A binder for this site has to place greasy and charged groups side by side. The target, the transcriptional antiterminator Rof from Pseudomonadota, presents a helical surface on which acidic and basic side chains alternate with hydrophobic ones, flanked by strands bearing further acids. Covering the hydrophobic part risks stripping water from charges that then need new partners. All structures, and the effect of each sequence change, are inferred by computation rather than measured.

The target sequence is: MNDAAYQPISCVSHERLEFAVLKRQWLNINVKQGEHAGRHRLLPLDVYAREGVEWLEAQTDAGEKLTFRLDWLSF

The starting design, an 89-residue minibinder, is: QPKISKEELDIVREIADVFFEFLRAARNGENVDSAKSKLRFLVSQLRDTPNGDARRLRRKIVKFLDGGYNRERSREIFAILRKIIKEAQ

Structure prediction before any mutation:
């Protein structure tokens, strides 16, 4: 695992999330660490930056809205 | 603040599709001329829009197509697309 500092994800991955938000596409995302580590089926709702860190707001298949650091995601 | 029209929103949604197609084609080394021509046509239909975000979208896409790929420019375009589409919901 990388250090605690945020590492920008690849352009390809970022663009995929952006497009999924626009198209309301469900994605199978592995969360590599944190409270919600594991595999999820997520509906991306927003991608944003705050204080130098990039975040995904997404809805779970149970309807819960969660926020994830982008560099913790693989998909 | 003038609201985006239904016709203009349909154009913006198509811009999003073609823009993503353009980015994927460019990254894969595929011919992008068709996607570029489509984008130029679509943004030209927004020339007279009173909506400020749609005007900004047109300008950013024209600049992107003239200046080539740039991570920050791509992010700016997606941000404008998200804003327009989210506010129209």
């Amino acid at each position: 695992m990388n250090d605690a500092a945020y590492q920008p994800i690849s352009c390809v991955s970022h663009e995929r999330l952006e497009f999924a938000v626009l198209k309301r596409q469900w994605l199978n995302i592995n969360v590599k660490q944190g409270e919600h580590a594991g595999r999820h089926r997520l509906l991306p709702l927003d991608v944003y930056a705050r204080e130098g860190v990039e975040w995904l707001e997404a809805q779970t298949d149970a309807g819960e809205k969660l926020t994830f650091r982008l560099d913790w995601l693989s998909f | 603040q003038p609201k985006i029209s239904k016709e203009e929103l349909d154009i913006v949604r198509e811009i999003a599709d073609v823009f993503f197609e353009f980015l994927r084609a460019a990254r894969n080394g595929e011919n992008v001329d068709s996607a570029k021509s489509k984008l130029r046509f679509l943004v030209s239909q927004l020339r007279d829009t009173p909506n400020g975000d749609a005007r900004r979208l047109r300008r950013k896409i024209v600049k992107f197509l003239d200046g080539g790929y740039n991570r920050e420019r791509s992010r700016e375009i997606f941000a404008i697309l998200r804003k327009i589409i989210k506010e129209a919901q």

The binder meets the target through its first and fourth helices and the loop residue Tyr69. Every edit is made in the binder, and each mutant is compared with the parent sequence, meaning the best design up to that point.

Phe20Ser is predicted to worsen binding. The phenylalanine, on the first helix, lies against target Glu15, Arg16 and Phe19, whereas the mutant cannot be placed on the target with confidence. Serine is probably too small to cover this patch, and the edit is dropped.

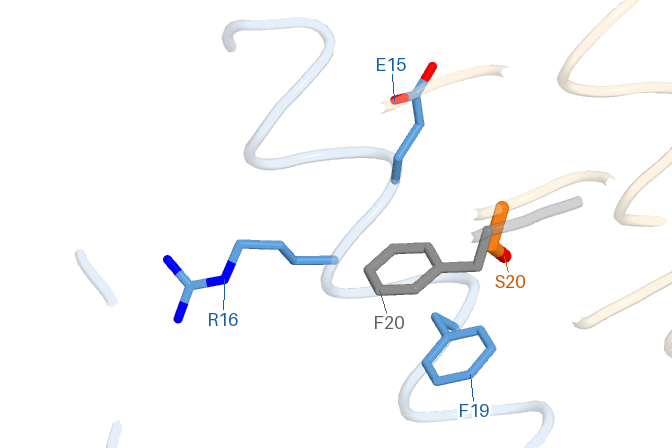
Phe20Ser beside target Glu15, Arg16 and Phe19, with the old side chain gray, the new one orange and target residues blue. Each close-up shows one of several predicted models, with close polar atoms joined by dashes; the discussion ignores those that don't recur across predictions.

With Leu23Phe, predicted binding moves downward. Leucine, a helical turn further along, rests on target Glu15, and its replacement leaves no reliable pose. A rigid ring may be too bulky here, so leucine stays.

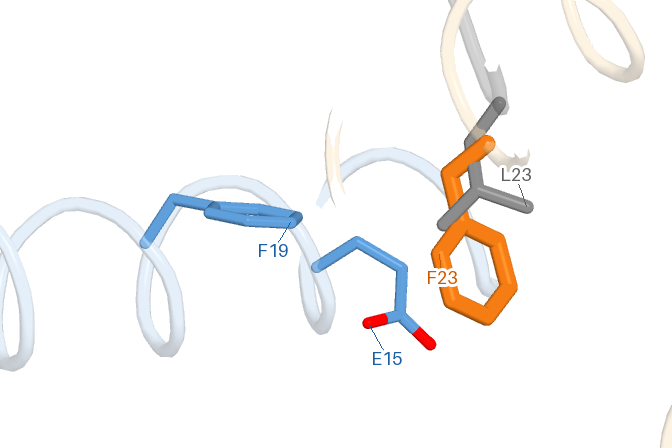
Leu23Phe with target Glu15 and Phe19.

The computed change for Phe78Met is a decrease in binding. This fourth-helix ring spans target Glu15, Glu18 and Leu22; with methionine, the docking becomes uncertain. Hydrophobicity alone seems insufficient, perhaps because a flexible chain lacks the ring's shape, and phenylalanine is retained.

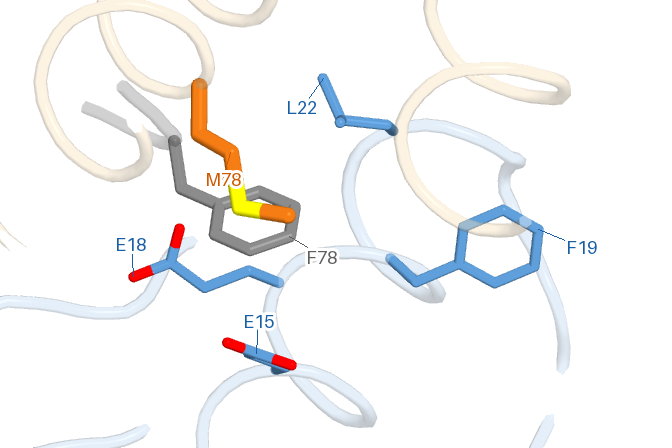
Phe78Met with target Glu15, Glu18, Phe19 and Leu22.

The Arg82Lys mutant is predicted to perform far better than the parent sequence. On the fourth helix, lysine does what arginine did, forming salt bridges with target Glu18 and Asp46, lying against Val21 and Leu22, and hydrogen bonding to the Val47 backbone. Binder Lys86 gains a hydrogen bond to the backbone of target Leu45. The compact ammonium group may fit better, although the contacts hardly explain so large a gain. The edit is carried forward.

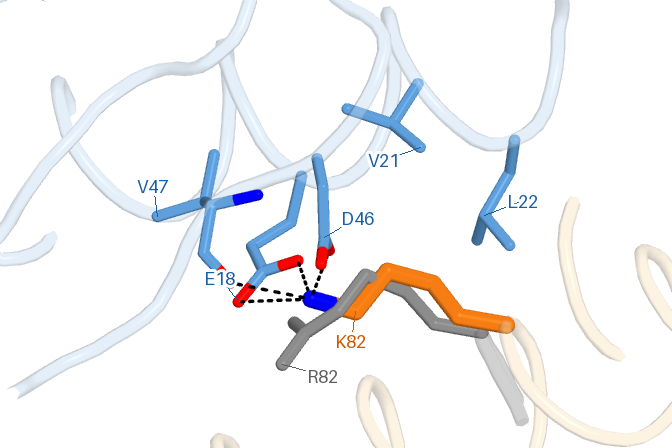
Arg82Lys with target Glu18, Val21, Leu22, Asp46 and Val47.

Asp17Val+Ser74Tyr is expected to make binding much worse. In the parent sequence, Asp17 on the first helix pairs with target Lys23, and Ser74 on the fourth hydrogen bonds to target Glu15. The mutant has no dependable pose and is discarded; lost charge, added bulk or both could be responsible.

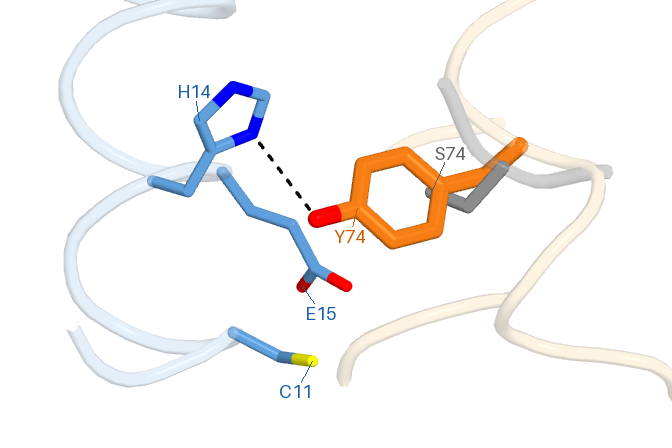
Ser74Tyr with target Cys11, His14 and Glu15.

After Phe20Tyr+Arg71Pro+Leu81Phe, modelled binding moves upward. Each position keeps its target partners: Tyr20 has Glu15, Arg16 and Phe19, Pro71 has Cys11, and Phe81 has Leu22. Binder Tyr69 now packs against target Glu15, while binder Lys86 loses its links to target Leu45 and Asp46. Proline may steady the beginning of the fourth helix, but no edit can be credited alone. All three enter the parent sequence.

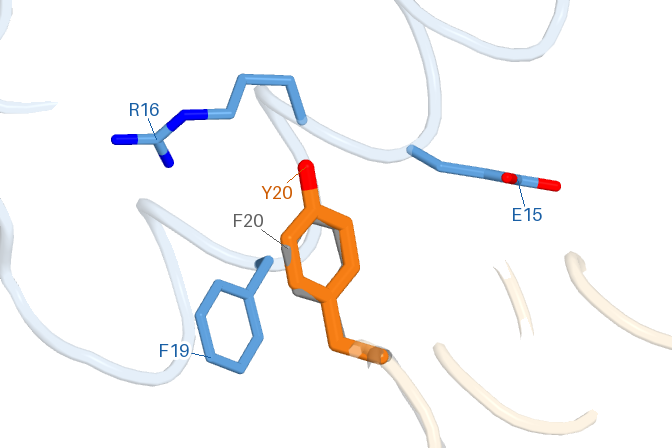
Phe20Tyr with target Glu15, Arg16 and Phe19.

For Asp17Trp+Tyr20Arg+Phe78Asn, the predicted change is a large decrease in binding. The edits remove the acid paired with target Lys23 and the two rings that contact target Glu15, and no convincing complex emerges. Polar replacements probably cover this surface poorly, though the effects cannot be separated. None is kept.

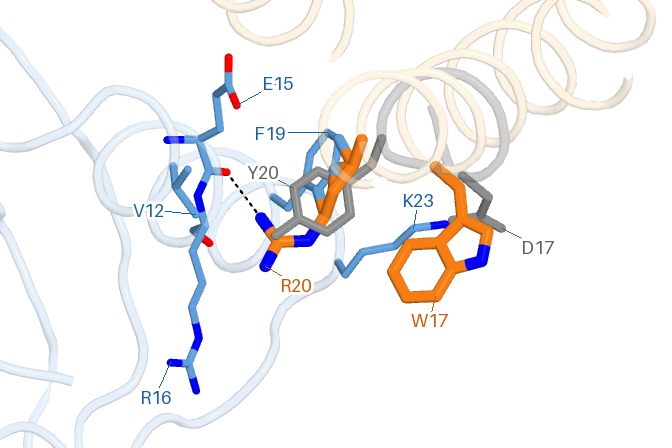
Tyr20Arg and Asp17Trp with target Val12, Glu15, Arg16, Phe19 and Lys23.

Arg27Lys+Phe81Leu+Lys82Tyr is expected to perform far worse than the parent sequence. On the first helix, Lys27 still touches target Val12 but lacks arginine's salt bridge to Glu15, and Leu81 slips off target Leu22. Tyr82 keeps the packing and hydrogen bonds to target Asp46 and the Val47 backbone, but cannot form lysine's salt bridges. Binder Leu23 and Tyr69 also release target Glu15, which binder Arg75 takes up. Poorer pairing of the target's acids may contribute, and the mutant is set aside.

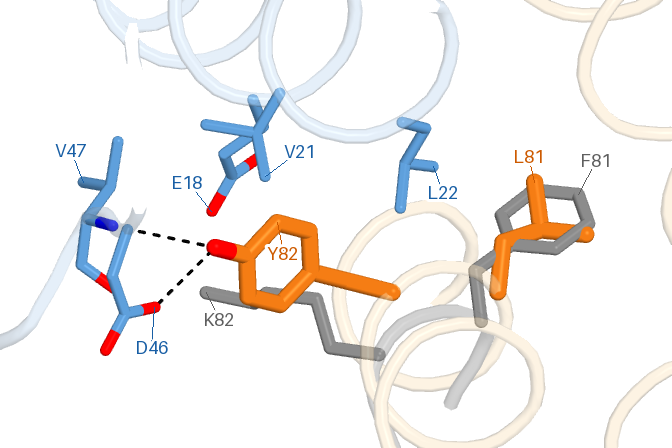
Lys82Tyr and Phe81Leu with target Glu18, Val21, Leu22, Asp46 and Val47, the old binder laid onto the new pose.

Predicted binding is much worse with Leu23Val+Phe78Leu+Lys82Pro. Two side chains that rest on target Glu15 shrink, and proline removes the charge facing target Glu18 and Asp46 while possibly distorting the fourth helix. Any of these could explain the absence of a trustworthy pose, and the parent sequence stands.

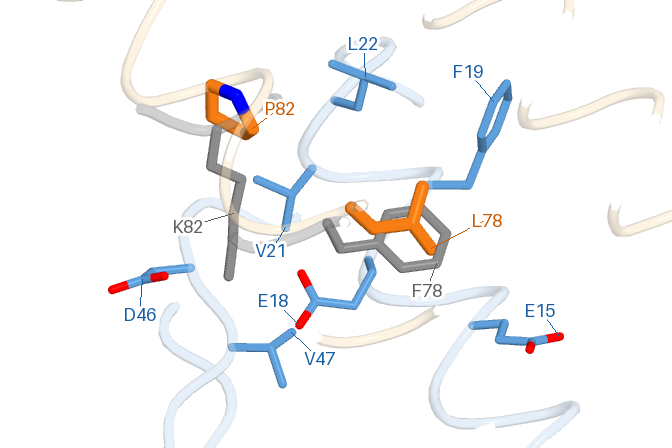
Lys82Pro and Phe78Leu with target Glu15, Glu18, Phe19, Val21, Leu22, Asp46 and Val47.

Phe81Gln moves predicted binding neither up nor down appreciably. Glutamine lies against target Leu22 as the ring did, presumably through its methylene groups, which suggests that aromaticity is dispensable here. With no clear gain, phenylalanine remains.

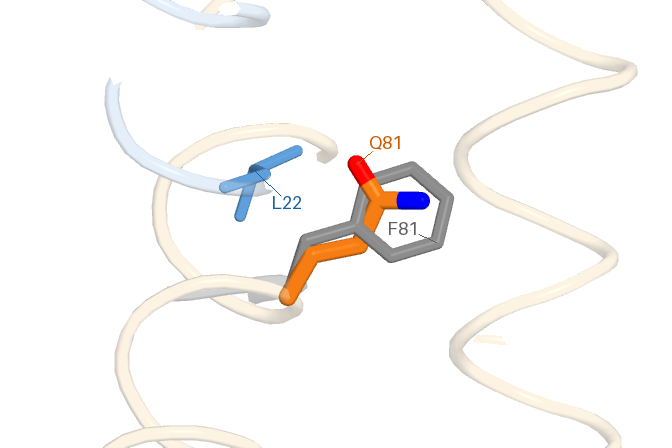
Phe81Gln with target Leu22.

The modelled effect of Ala16Arg+Asp17Gln+Arg75Gln is a steep decrease in binding. Ala16, on the first helix, only grazes target Phe19 and Leu22, and arginine may not fit there. The glutamines neutralize the partners of target Lys23 and Glu54, the latter held by Arg75 as it leans on target His14. The pose is unresolved, the cause uncertain and the mutant dropped.

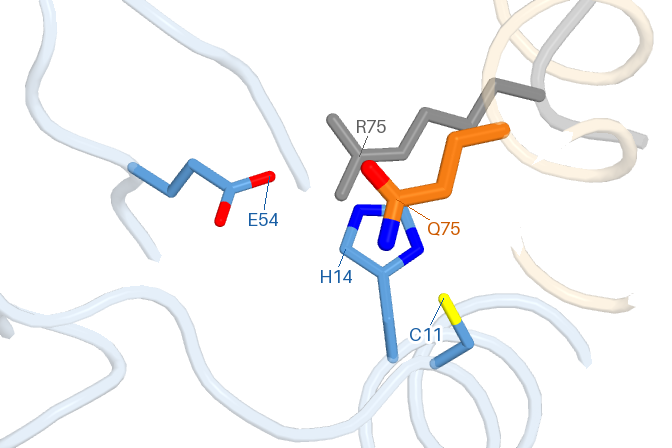
Arg75Gln with target Cys11, His14 and Glu54.

The Asp17Phe+Tyr20Met mutant is predicted to fall far short of the parent sequence. Phe17 finds no stable contact, and Met20 shifts from target Glu15 and Arg16 to Leu22 and Lys23, keeping Phe19. Target Lys23 loses its salt bridge and now lies near binder Arg24, a probable repulsion. Binder Leu23 and Phe78 gain contact with target Phe19, apparently without compensating, and neither edit is retained.

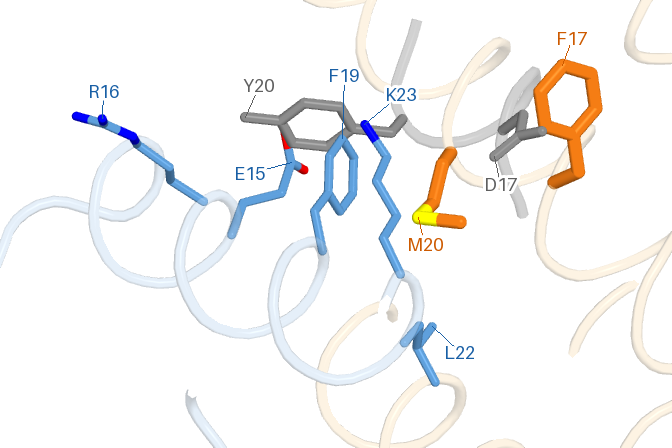
Tyr20Met and Asp17Phe with target Glu15, Arg16, Phe19, Leu22 and Lys23.

Arg27His+Arg58Ala is predicted to improve binding. His27 keeps target Val12 and trades the salt bridge with Glu15 for a hydrogen bond and packing, while binder Tyr69 gains contact with target Cys11. Imidazole may suit this spot by both covering and bonding to the glutamate. Position 58, on the third helix, has no lasting target contact before or after, but an indirect contribution cannot be excluded. Both edits are carried forward.

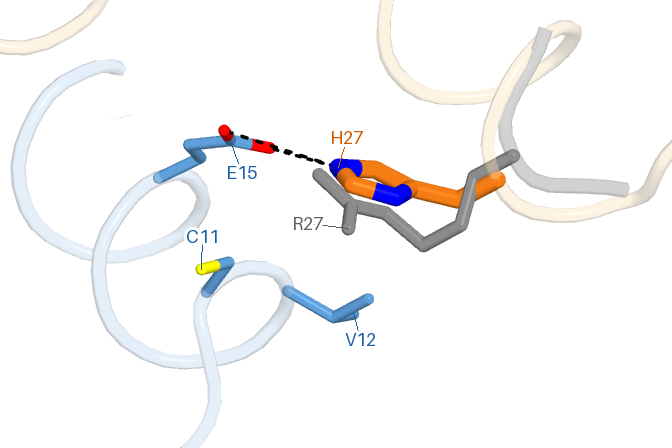
Arg27His with target Cys11, Val12 and Glu15.

With Phe81Met, computed binding holds roughly level. Methionine maintains contact with target Leu22, although binder Ile85 loses that residue and binder Ser74 loses its hydrogen bond to target Glu15. Position 81 again appears tolerant, and the parent sequence is unchanged.

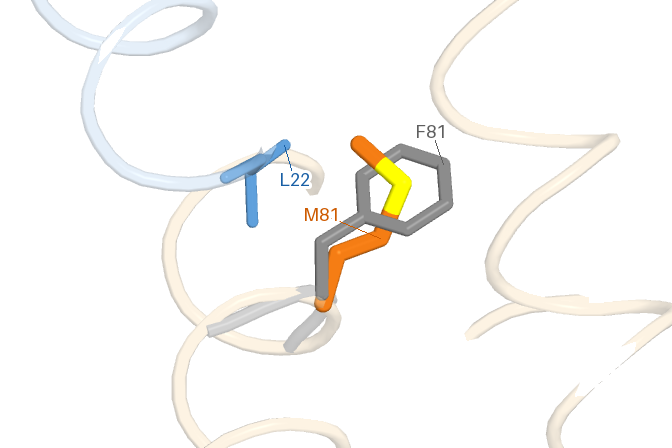
Phe81Met with target Leu22.

The predicted change for Tyr20Trp+Ser74Arg+Arg75Ser is a decrease in binding. Trp20 leaves target Arg16, reaches Glu18 and Leu22, and hydrogen bonds to the Glu15 backbone. Arg74 bonds to target His14 and forms salt bridges with Glu15 and Glu18, but Ser75 gives up His14 and Glu54. Binder Pro71, Phe78 and Lys82 lose, respectively, target Cys11, Glu15 and the Glu18 salt bridge. The new contacts seem to displace established ones, and the mutant is not adopted.

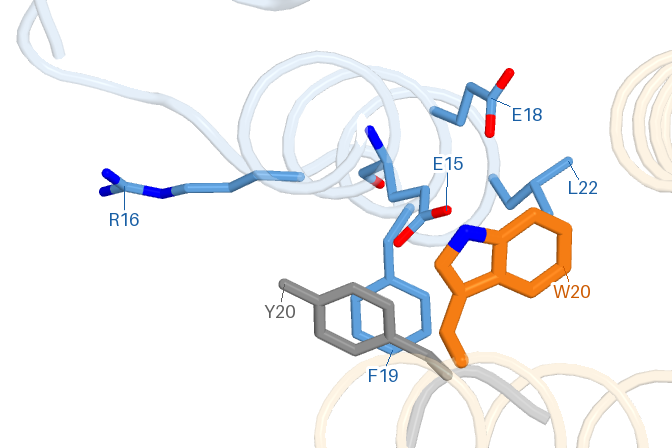
Tyr20Trp with target Glu15, Arg16, Glu18, Phe19 and Leu22.

Phe78Tyr is expected to perform far worse than the parent sequence. The ring keeps target Glu18 and Leu22 but loses Glu15. Binder Asp17 and Lys82 lose their salt bridges to target Lys23 and Glu18, while binder Phe19, Leu23 and Phe81 settle against the target's own Phe19. The added hydroxyl probably cannot be accommodated without shifting the interface, so phenylalanine stays.

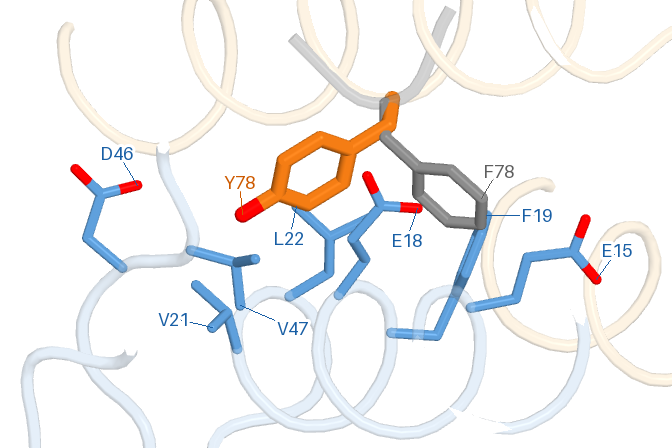
Phe78Tyr with target Glu15, Glu18, Phe19, Val21, Leu22, Asp46 and Val47.

Ala16Glu+Lys82Leu leaves modelled binding much worse. Glutamate brings a charge near target Phe19 and Leu22, while leucine cannot replace lysine's bonds to target Glu18, Asp46 and the Val47 backbone. Either mismatch could explain why no credible pose is found, and both edits are dropped.

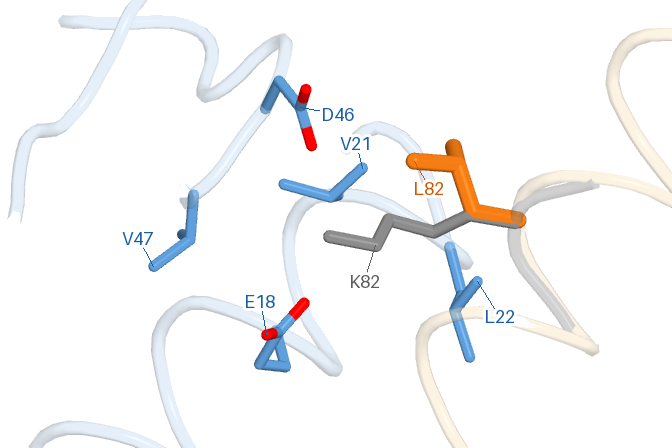
Lys82Leu with target Glu18, Val21, Leu22, Asp46 and Val47, the mutant laid onto the earlier design's pose.

The best design overall carries Phe20Tyr+Arg27His+Arg58Ala+Arg71Pro+Leu81Phe+Arg82Lys. It has a confidently modelled interface and is predicted to bind far better than the starting design.

Its sequence is: QPKISKEELDIVREIADVFYEFLRAAHNGENVDSAKSKLRFLVSQLRDTPNGDARRLARKIVKFLDGGYNPERSREIFAIFKKIIKEAQ

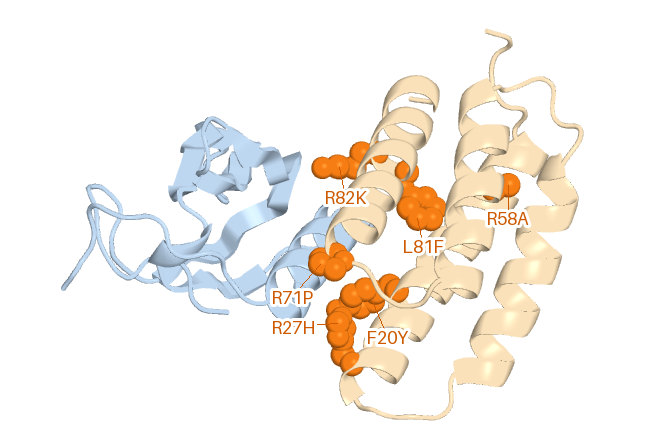
The final complex, with the target pale blue, the binder pale orange and side chains that differ from the start as orange spheres.

The predictions favor a binder that surrounds target Glu15 with both packing and hydrogen bonds. Phenylalanine or tyrosine at binder position 20, leucine at 23 and phenylalanine at 78 supply the packing, with the rings extending to target Phe19 and Leu22, while His27, Tyr69 and Ser74 supply the bonds. Lysine is preferred to arginine at binder position 82, between target Glu18 and Asp46. The favored designs also keep Asp17 opposite target Lys23, Arg75 opposite target Glu54 and a small residue at 16, although these positions, like Pro71 beside target Cys11, are varied only in combination. Binder position 81, over target Leu22, accepts phenylalanine, methionine or glutamine. The predictions weigh against serine at 20, a ring at 23, methionine or even tyrosine at 78, and combinations that remove the binder's paired charges at 17, 75 or 82.